Q: How does a binder grip a surface where bulky aromatic rings sit among acidic and basic side chains? That is the problem at this site on a bacterial mycothiol acetyltransferase, and the binder is a nanobody.

Target: MDIRIKPMESDAEIRGKAYVHWKAWQETYPGLVDQAYLEELTLEKCTDIAFRWPDHILVAKDGEKVVGFVGYGPSWDETLPETGEIYAIYILEAYYGRRVGYALMSAAAQRLSRYEKIAVWVLEGNRRAIGFYRRYGFLPDGTRKQITLGTVNTEIRMILSEKPQSDFDDVREEN

Starting nanobody: DVQLQASGGGSVQAGGSLRLSCVASQNVDRFYRIGWYRQVPGSQRERVAMISYGIPSYAGSVEGRFTISRDNAKNSIYLQMNNLKPEDSAVYYCRAAYSDDYWGQGTQVTVSS

Backbone model:
């Protein structure tokens, strides 16, 4: 499997990112996010989002198929000077454990190389995502916030202060 | 480049309401993030509201009282502030991003007892 990471550019890539956004939410958030909220997030809405805000998105492609994406940029947290942020990272479930997440994260981290640190916010109940971030080198810094996705949810902040020294495949044993 | 002009501040009694406006020199629907910050002299600037890729979030101290929105037809970003308290007194700054981050010049809100 040869996964290519590139900026999202073509209409096909934008539609592919929209599909991943919609599908990954349906795969990830049952039991974590309000069910009515999930049902209102349609593929049509994800497509509108993807075409409206296409900048600062990298896609992972298997051939011509978009299988994952990452959004990134500067942190908006007032207590985090000189910090970049991973705004979103999603991968189709069929592509878990194939280093796609590591490839996306590494490419985004390279785009954020001018920042001393990288932050991410993650739902506290999303154990798979927290495990992925921890294996990549992110650590919780103790900061929490509430976000409303239909109902109130809690996010935790995790910080990457040092670049990883080895491949993500050192964490292939995640089950 | 993008310019943001903040307005709508003023003095109001506790329990009152104000709507802050931030007019952009470009179409506001292009901004993937918009937000409002506030600052009391001698303190760090605090983010009070943000919309990121269409999802709003708020500081706990203003949750349920403040609402951030945008109006694409007027190229404007708003902060509706209800049930104001003396501790909401600050200079309020709008912020927006698409290629870079841009800041408004600030507008003073003063809430009296």
């Amino acid at each position: 499997m040869d996964i290519r990471i590139k900026p999202m550019e073509s209409d096909a890539e934008i539609r592919g990112k929209a599909y991943v956004h919609w599908k990954a939410w349906q795969e990830t958030y049952p039991g974590l996010v309000d069910q009515a909220y999930l049902e209102e997030l349609t593929l049509e809405k994800c497509t509108d989002i993807a075409f409206r805000w296409p900048d600062h998105i990298l896609v992972a492609k298997d051939g011509e198929k978009v299988v994952g994406f990452v959004g990134y940029g500067p942190s908006w947290d007032e207590t985090l000077p000189e910090t970049g942020e991973i705004y979103a990272i999603y991968i189709l479930e069929a592509y878990y454990g194939r280093r796609v997440g590591y490839a996306l994260m590494s490419a985004a981290a390279q785009r954020l190389s001018r920042y001393e640190k990288i932050a991410v916010w993650v739902l506290e109940g999303n154990r798979r995502a927290i495990g992925f971030y921890r294996r990549y080198g992110f650590l919780p810094d103790g900061t929490r916030k509430q976000i409303t996705l239909g109902t109130v949810n809690t996010e935790i902040r995790m910080i990457l202060s040092e670049k990883p020294q080895s491949d993500f495949d050192d964490v292939r044993e995640e089950n | 480049d993008v310019q943001l002009q903040a307005s709508g501040g003023g003095s109001v009694q506790a329990g009152g309401s104000l709507r802050l406006s931030c007019v952009a020199s470009q179409n506001v629907d292009r901004f993937y993030r918009i937000g409002w910050y506030r600052q009391v002299p001698g303190s760090q600037r605090e983010r009070v509201a943000m919309i990121s890729y269409g999802i709003p979030s708020y500081a706990g101290s203003v949750e349920g009282r403040f609402t951030i929105s945008r109006d694409n037809a007027k190229n404007s970003i708003y902060l509706q502030m209800n049930n104001l308290k003396p501790e909401d007194s600050a200079v309020y700054y709008c912020r927006a991003a698409y290629s870079d981050d841009y800041w408004g010049q600030g507008t003073q809100v003063t809430v009296s007892s």

A: It has to cover the rings while matching the charges around them. All structures and effects here come from computational predictions of the interface, not from measurement. Numbering runs sequentially along each chain, without an antibody scheme.

At the start, binder Y32 and Y53 lie against target W53 and Y87, while binder R33, M50 and R95 surround target W76. Binder R33 and R47 form salt bridges with target E85 and D77, respectively. Every mutation is in the nanobody and is judged against the parent, the best design so far.

Q: What does F31W/Y53N, in CDR1 and CDR2, do?

A: It is strongly disfavored by the calculation, and no reliable complex emerges. Binder F31 hydrogen-bonds through the backbone to target W53. Asparagine cannot replace the ring of binder Y53 against target W53 and Y87, though either mutation could be responsible.

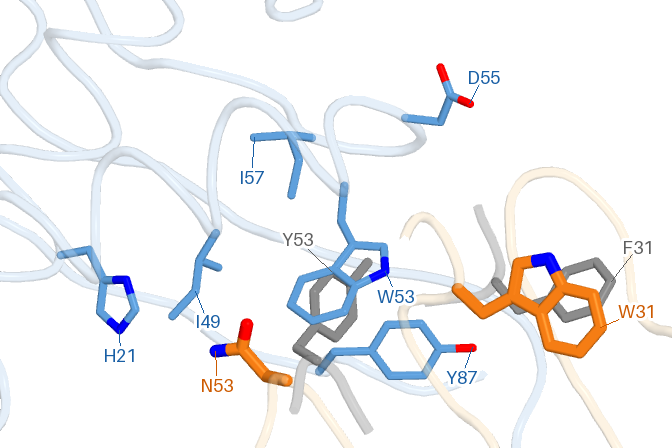
F31W/Y53N near target W53 and Y87, with old side chains in gray, new ones in orange and target residues in blue. Here and below, any dashes link polar atoms that lie close in one sampled model; the description keeps to bonds found in a majority of the models.

Q: And Y53W/A97Q?

A: This design is far less likely to bind, by the model, and its placement is uncertain. Tryptophan may be too large for the tyrosine's place, or glutamine may crowd target W76, which binder A97 in CDR3 only grazes.

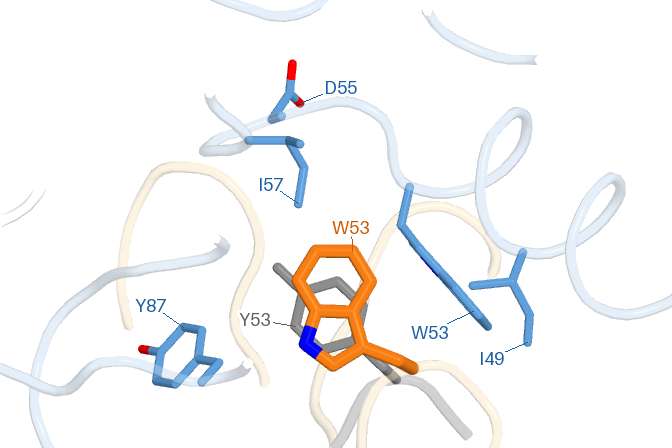
Y53W beside target I49, W53 and Y87.

Q: How does Y53L/I55S fare?

A: It is predicted to bind more weakly. Leucine keeps the contact with target W53 but not Y87, and serine gives up the isoleucine's light touch on target Y37, I147 and L149. The salt bridge from binder R47 to target D77 also disappears. Reduced nonpolar coverage is a plausible cause.

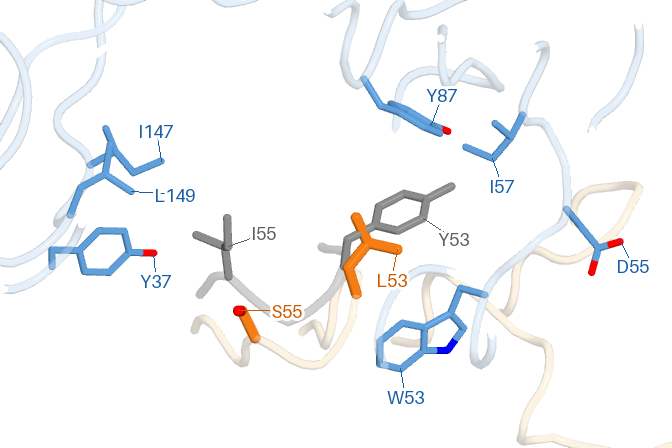
Y53L/I55S with target Y37, W53, Y87, I147 and L149.

Q: What about Y53F/Y98D?

A: The predicted effect is neutral, and the parent stays. Phenylalanine rests on both target W53 and Y87, suggesting that the ring matters more than the hydroxyl. Binder position 98, in CDR3, only brushes target H56 as either tyrosine or aspartate.

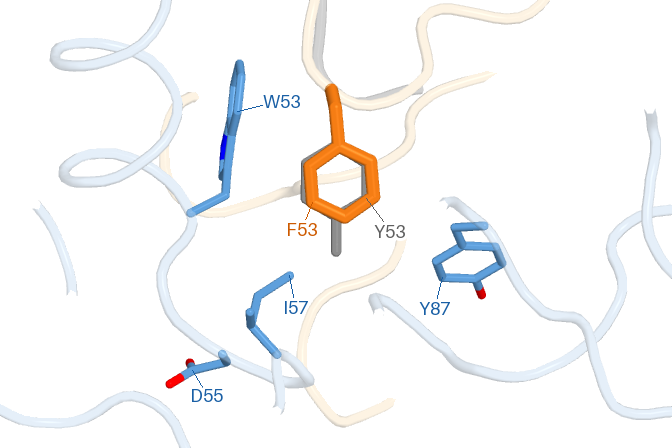
Y53F beside target W53 and Y87.

Q: What happens with G54E/Y98R?

A: It is predicted to bind more tightly and becomes the parent. Where glycine hardly reached target W53, binder E54 lies against I49 and W53 and forms salt bridges with K45 and R52, despite the nearby acid D48. Binder R98 only skims target D55 and H56, and binder R47 gains contact with target W76. The charge pairing is an attractive explanation, but neither mutation is tested alone.

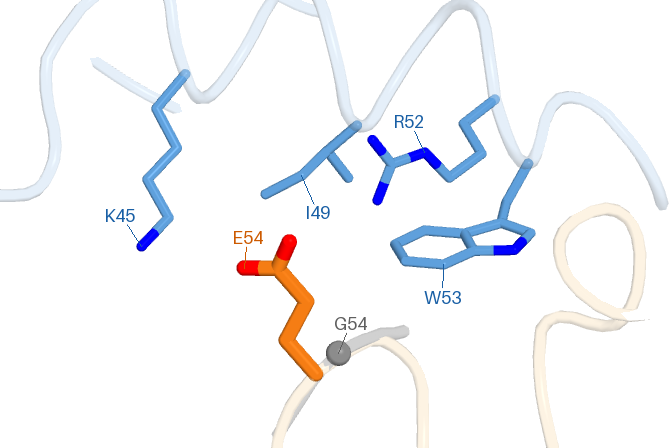
G54E with target K45, I49, R52 and W53.

Q: How about F31V/Y53L?

A: The predicted effect is strongly negative, with no dependable binding geometry. Both binder positions lose an aromatic ring next to target W53. Leucine at 53 still allowed a complex earlier, so F31V may add to the damage, though the parent also differs.

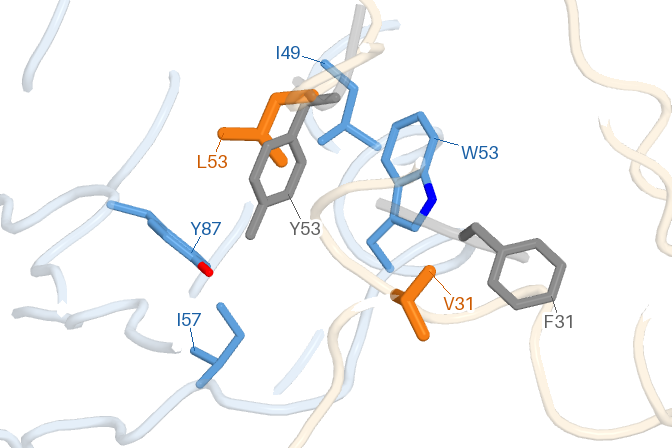
F31V/Y53L near target I49, W53 and Y87.

Q: What comes of G35E/S99P?

A: The calculation strongly disfavors it and cannot place the nanobody with confidence. Binder S99 has a backbone hydrogen bond to target H56, which proline, rigid and lacking an amide hydrogen, could disrupt. Glutamate also puts bulk and charge where binder G35 just reaches target W76.

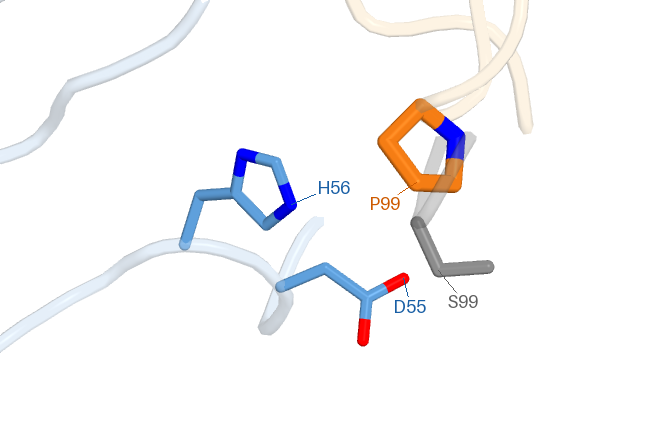
S99P beside target D55 and H56.

Q: And Y53V/D101W?

A: It is predicted to bind much more weakly. Valine touches target I49 and W53 but leaves Y87. In CDR3, tryptophan covers target P74, S75 and W76, where aspartate made little contact. Binder R30 and R95 gain polar contacts, but binder R47 loses its hold on target W76, and binder Y32 its hydrogen bond to target H56. The added surface apparently does not make up for these losses.

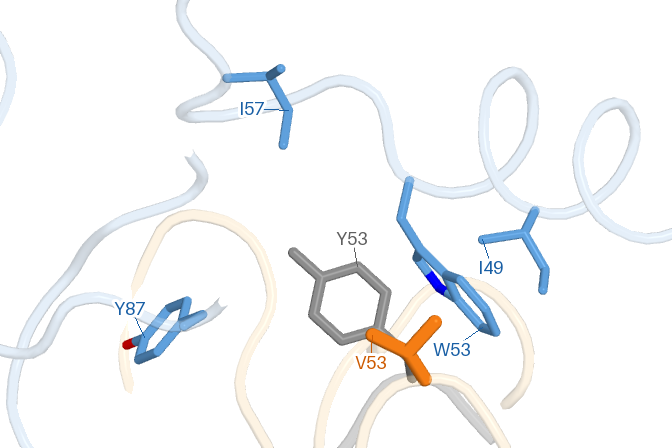
Y53V with target I49, W53 and Y87.

Q: What does Y53R/R95K give?

A: Binding is far less likely, by the model, and no convincing complex forms. A flexible cation replaces the ring against target W53 and Y87. In CDR3, lysine lacks the flat guanidinium group that may suit binder R95 to target W76.

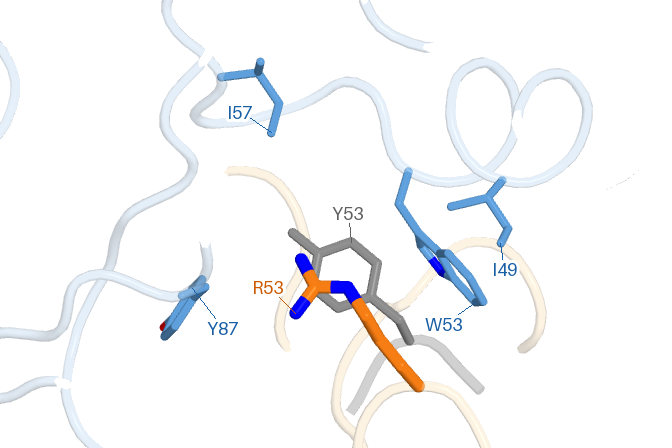
Y53R near target W53, I57 and Y87.

Q: What about R33Y/E54Q?

A: The predicted effect is large and negative, and the pose is unreliable. Binder R33 lies on target W76 and Y87 while pairing with E85, and binder E54 pairs with target K45 and R52. Neutral replacements cannot make those salt bridges, which may explain the result.

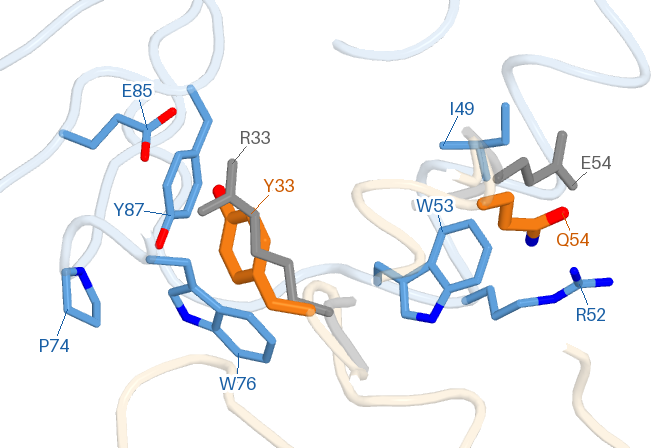
R33Y/E54Q laid onto the parent's pose, with target R52, W53, W76, E85 and Y87.

Q: How does G35I/R95K come out?

A: It is disfavored by the calculation. Isoleucine presses on target W76, while lysine leaves that ring for a salt bridge with target E78. Binder Y37 also shifts from W76 to E78, and binder F31 loses its backbone bond to target W53. New contacts with target T79 and Y87 apparently fail to offset this rearrangement.

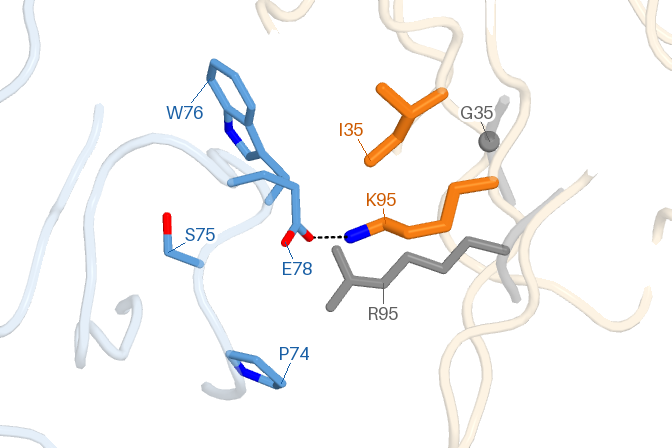
G35I/R95K with target P74, S75, W76 and E78.

Q: What does R30Y, in CDR1, do?

A: The predicted effect is positive, and this becomes the parent. Arginine scarcely touched target R52 and W53, whereas binder Y30 makes a backbone hydrogen bond to W53. Binder Y37, Q44 and I55 gain contact with target E78, T79 and W25, respectively, although binder Y32 loses its bond to target H56 and binder R47 its packing on target W76. A backbone bond does not require tyrosine, so the benefit may be indirect, perhaps from removing a positive charge near target R52.

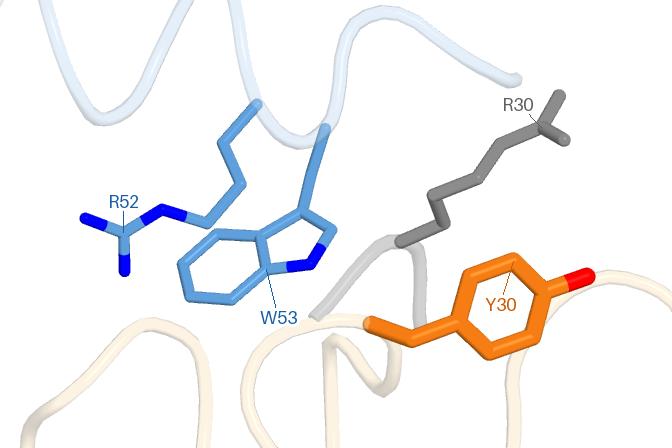
R30Y beside target R52 and W53.

Q: And Y30D/R98D?

A: It is predicted to bind more weakly. In this parent, binder R98 hydrogen-bonds to the backbone of target R52, lies on W53 and forms a salt bridge with D55. Aspartate keeps none of this and shares the charge of D55. Binder D30 also loses the backbone bond to target W53, so the cost cannot be assigned to one mutation.

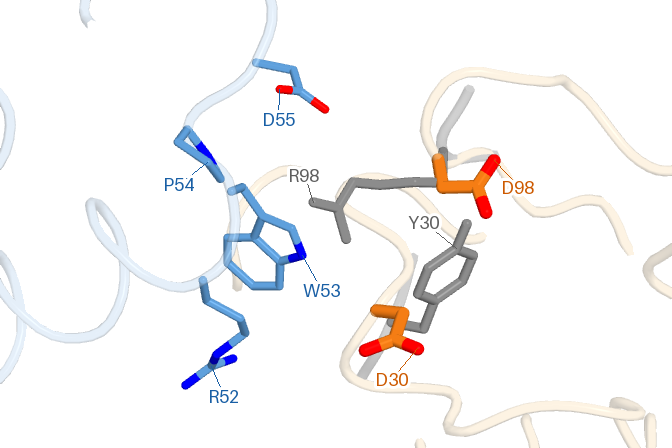
Y30D/R98D with target R52, W53, P54 and D55.

Q: What follows from E54G/R98N?

A: The calculation disfavors it by a wide margin. Glycine gives up the salt bridge to target R52, and asparagine trades the arginine's network for a faint contact with target H56. Binder D29 and S99 pick up target R52 and D55, but backbone bonds from binder Y30 to target W53 and binder P56 to target T148 are lost.

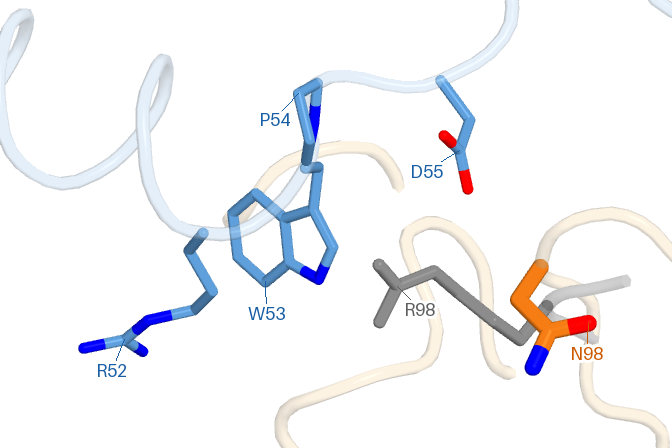
R98N near target R52, W53 and D55.

Q: How does M50L/R98D fare?

A: It is much less likely to bind, by the model. Leucine in CDR2 still contacts target W76, as methionine did, while binder D98 has no lasting partner. Losing the arginine is the visible change. Yet the drop exceeds that of Y30D/R98D, so leucine's branched shape may also matter.

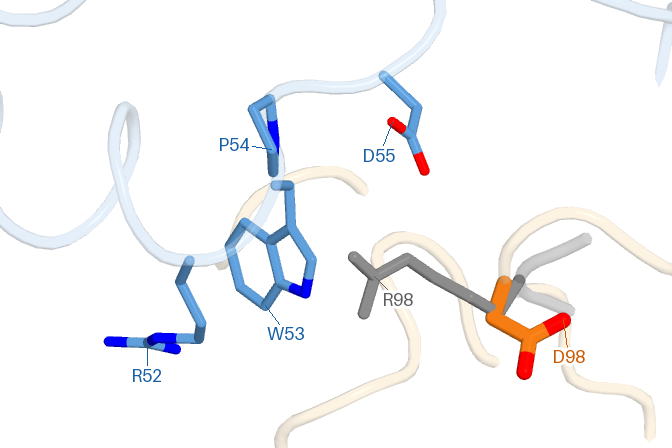
R98D near target R52, W53 and D55.

Q: What about I34W/R98K?

A: The predicted effect is negative. Lysine keeps the charge but only grazes target D55, losing the contacts with R52 and W53. Arginine's reach and guanidinium group may therefore count as well as its charge. Binder position 34, in CDR1, hardly meets target W76 before or after, but could still contribute.

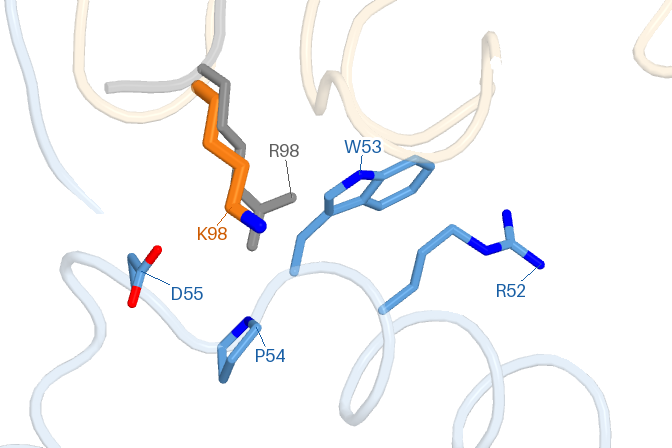
R98K beside target R52, W53 and D55.

Q: And I34L?

A: It is predicted to bind more weakly. Both isomers make only marginal contact with target W76, so local contacts do not explain this. Binder R47 loses its salt bridge to target D77 and binder I55 leaves target W25, hinting that position 34 helps shape the binding face.

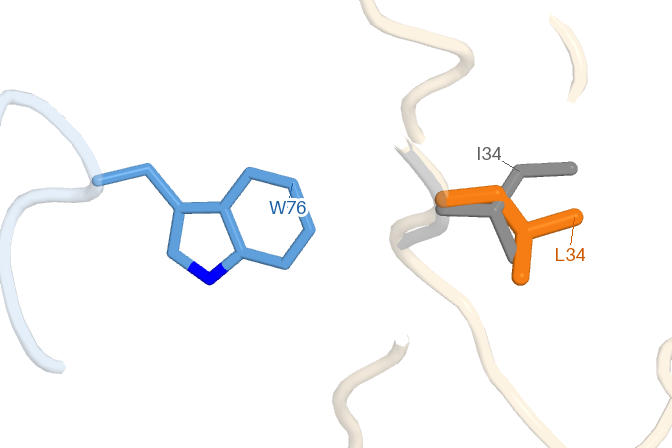
I34L near target W76.

Q: Which design is best overall?

A: It is R30Y/G54E/Y98R, which has a confidently modelled interface and is predicted to bind much more tightly than the start.

Final nanobody: DVQLQASGGGSVQAGGSLRLSCVASQNVDYFYRIGWYRQVPGSQRERVAMISYEIPSYAGSVEGRFTISRDNAKNSIYLQMNNLKPEDSAVYYCRAARSDDYWGQGTQVTVSS

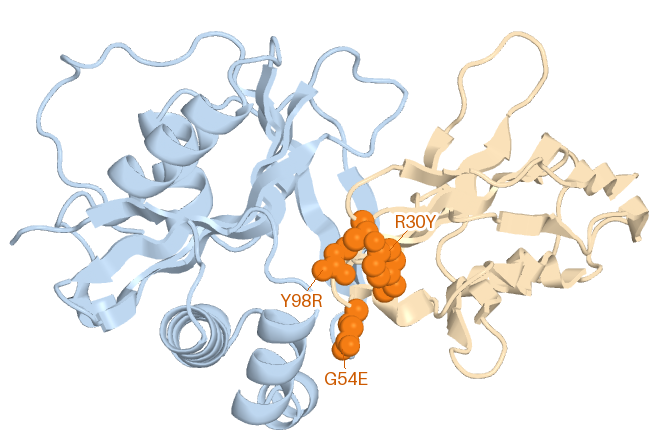
The final complex, with the target in pale blue, the nanobody in pale orange and the mutated side chains as orange spheres.

Q: What does this target want from a binder?

A: The predictions favor covering target W53, Y87 and W76 while pairing the charges around them. Binder position 53 appears to need tyrosine or phenylalanine to span target W53 and Y87, alongside binder Y32. Binder R33, Y37, M50 and R95 enclose target W76. The favored charge pattern puts an acid at binder 54 facing target R52, and arginines at binder 33, 47, 95 and 98 facing target E85, D77, E78 and D55, respectively. Backbone bonds from binder P56 and Y58 to target T148 and Q146 extend the interface.

Single mutations support tyrosine over arginine at binder 30 and isoleucine over leucine at 34. The other preferences are inferred from contacts and paired mutations. On that evidence, the predictions argue against nonaromatic or oversized residues at binder 53, bulk at 35, proline at 99, and removing the charged contacts, even by swapping arginine for lysine.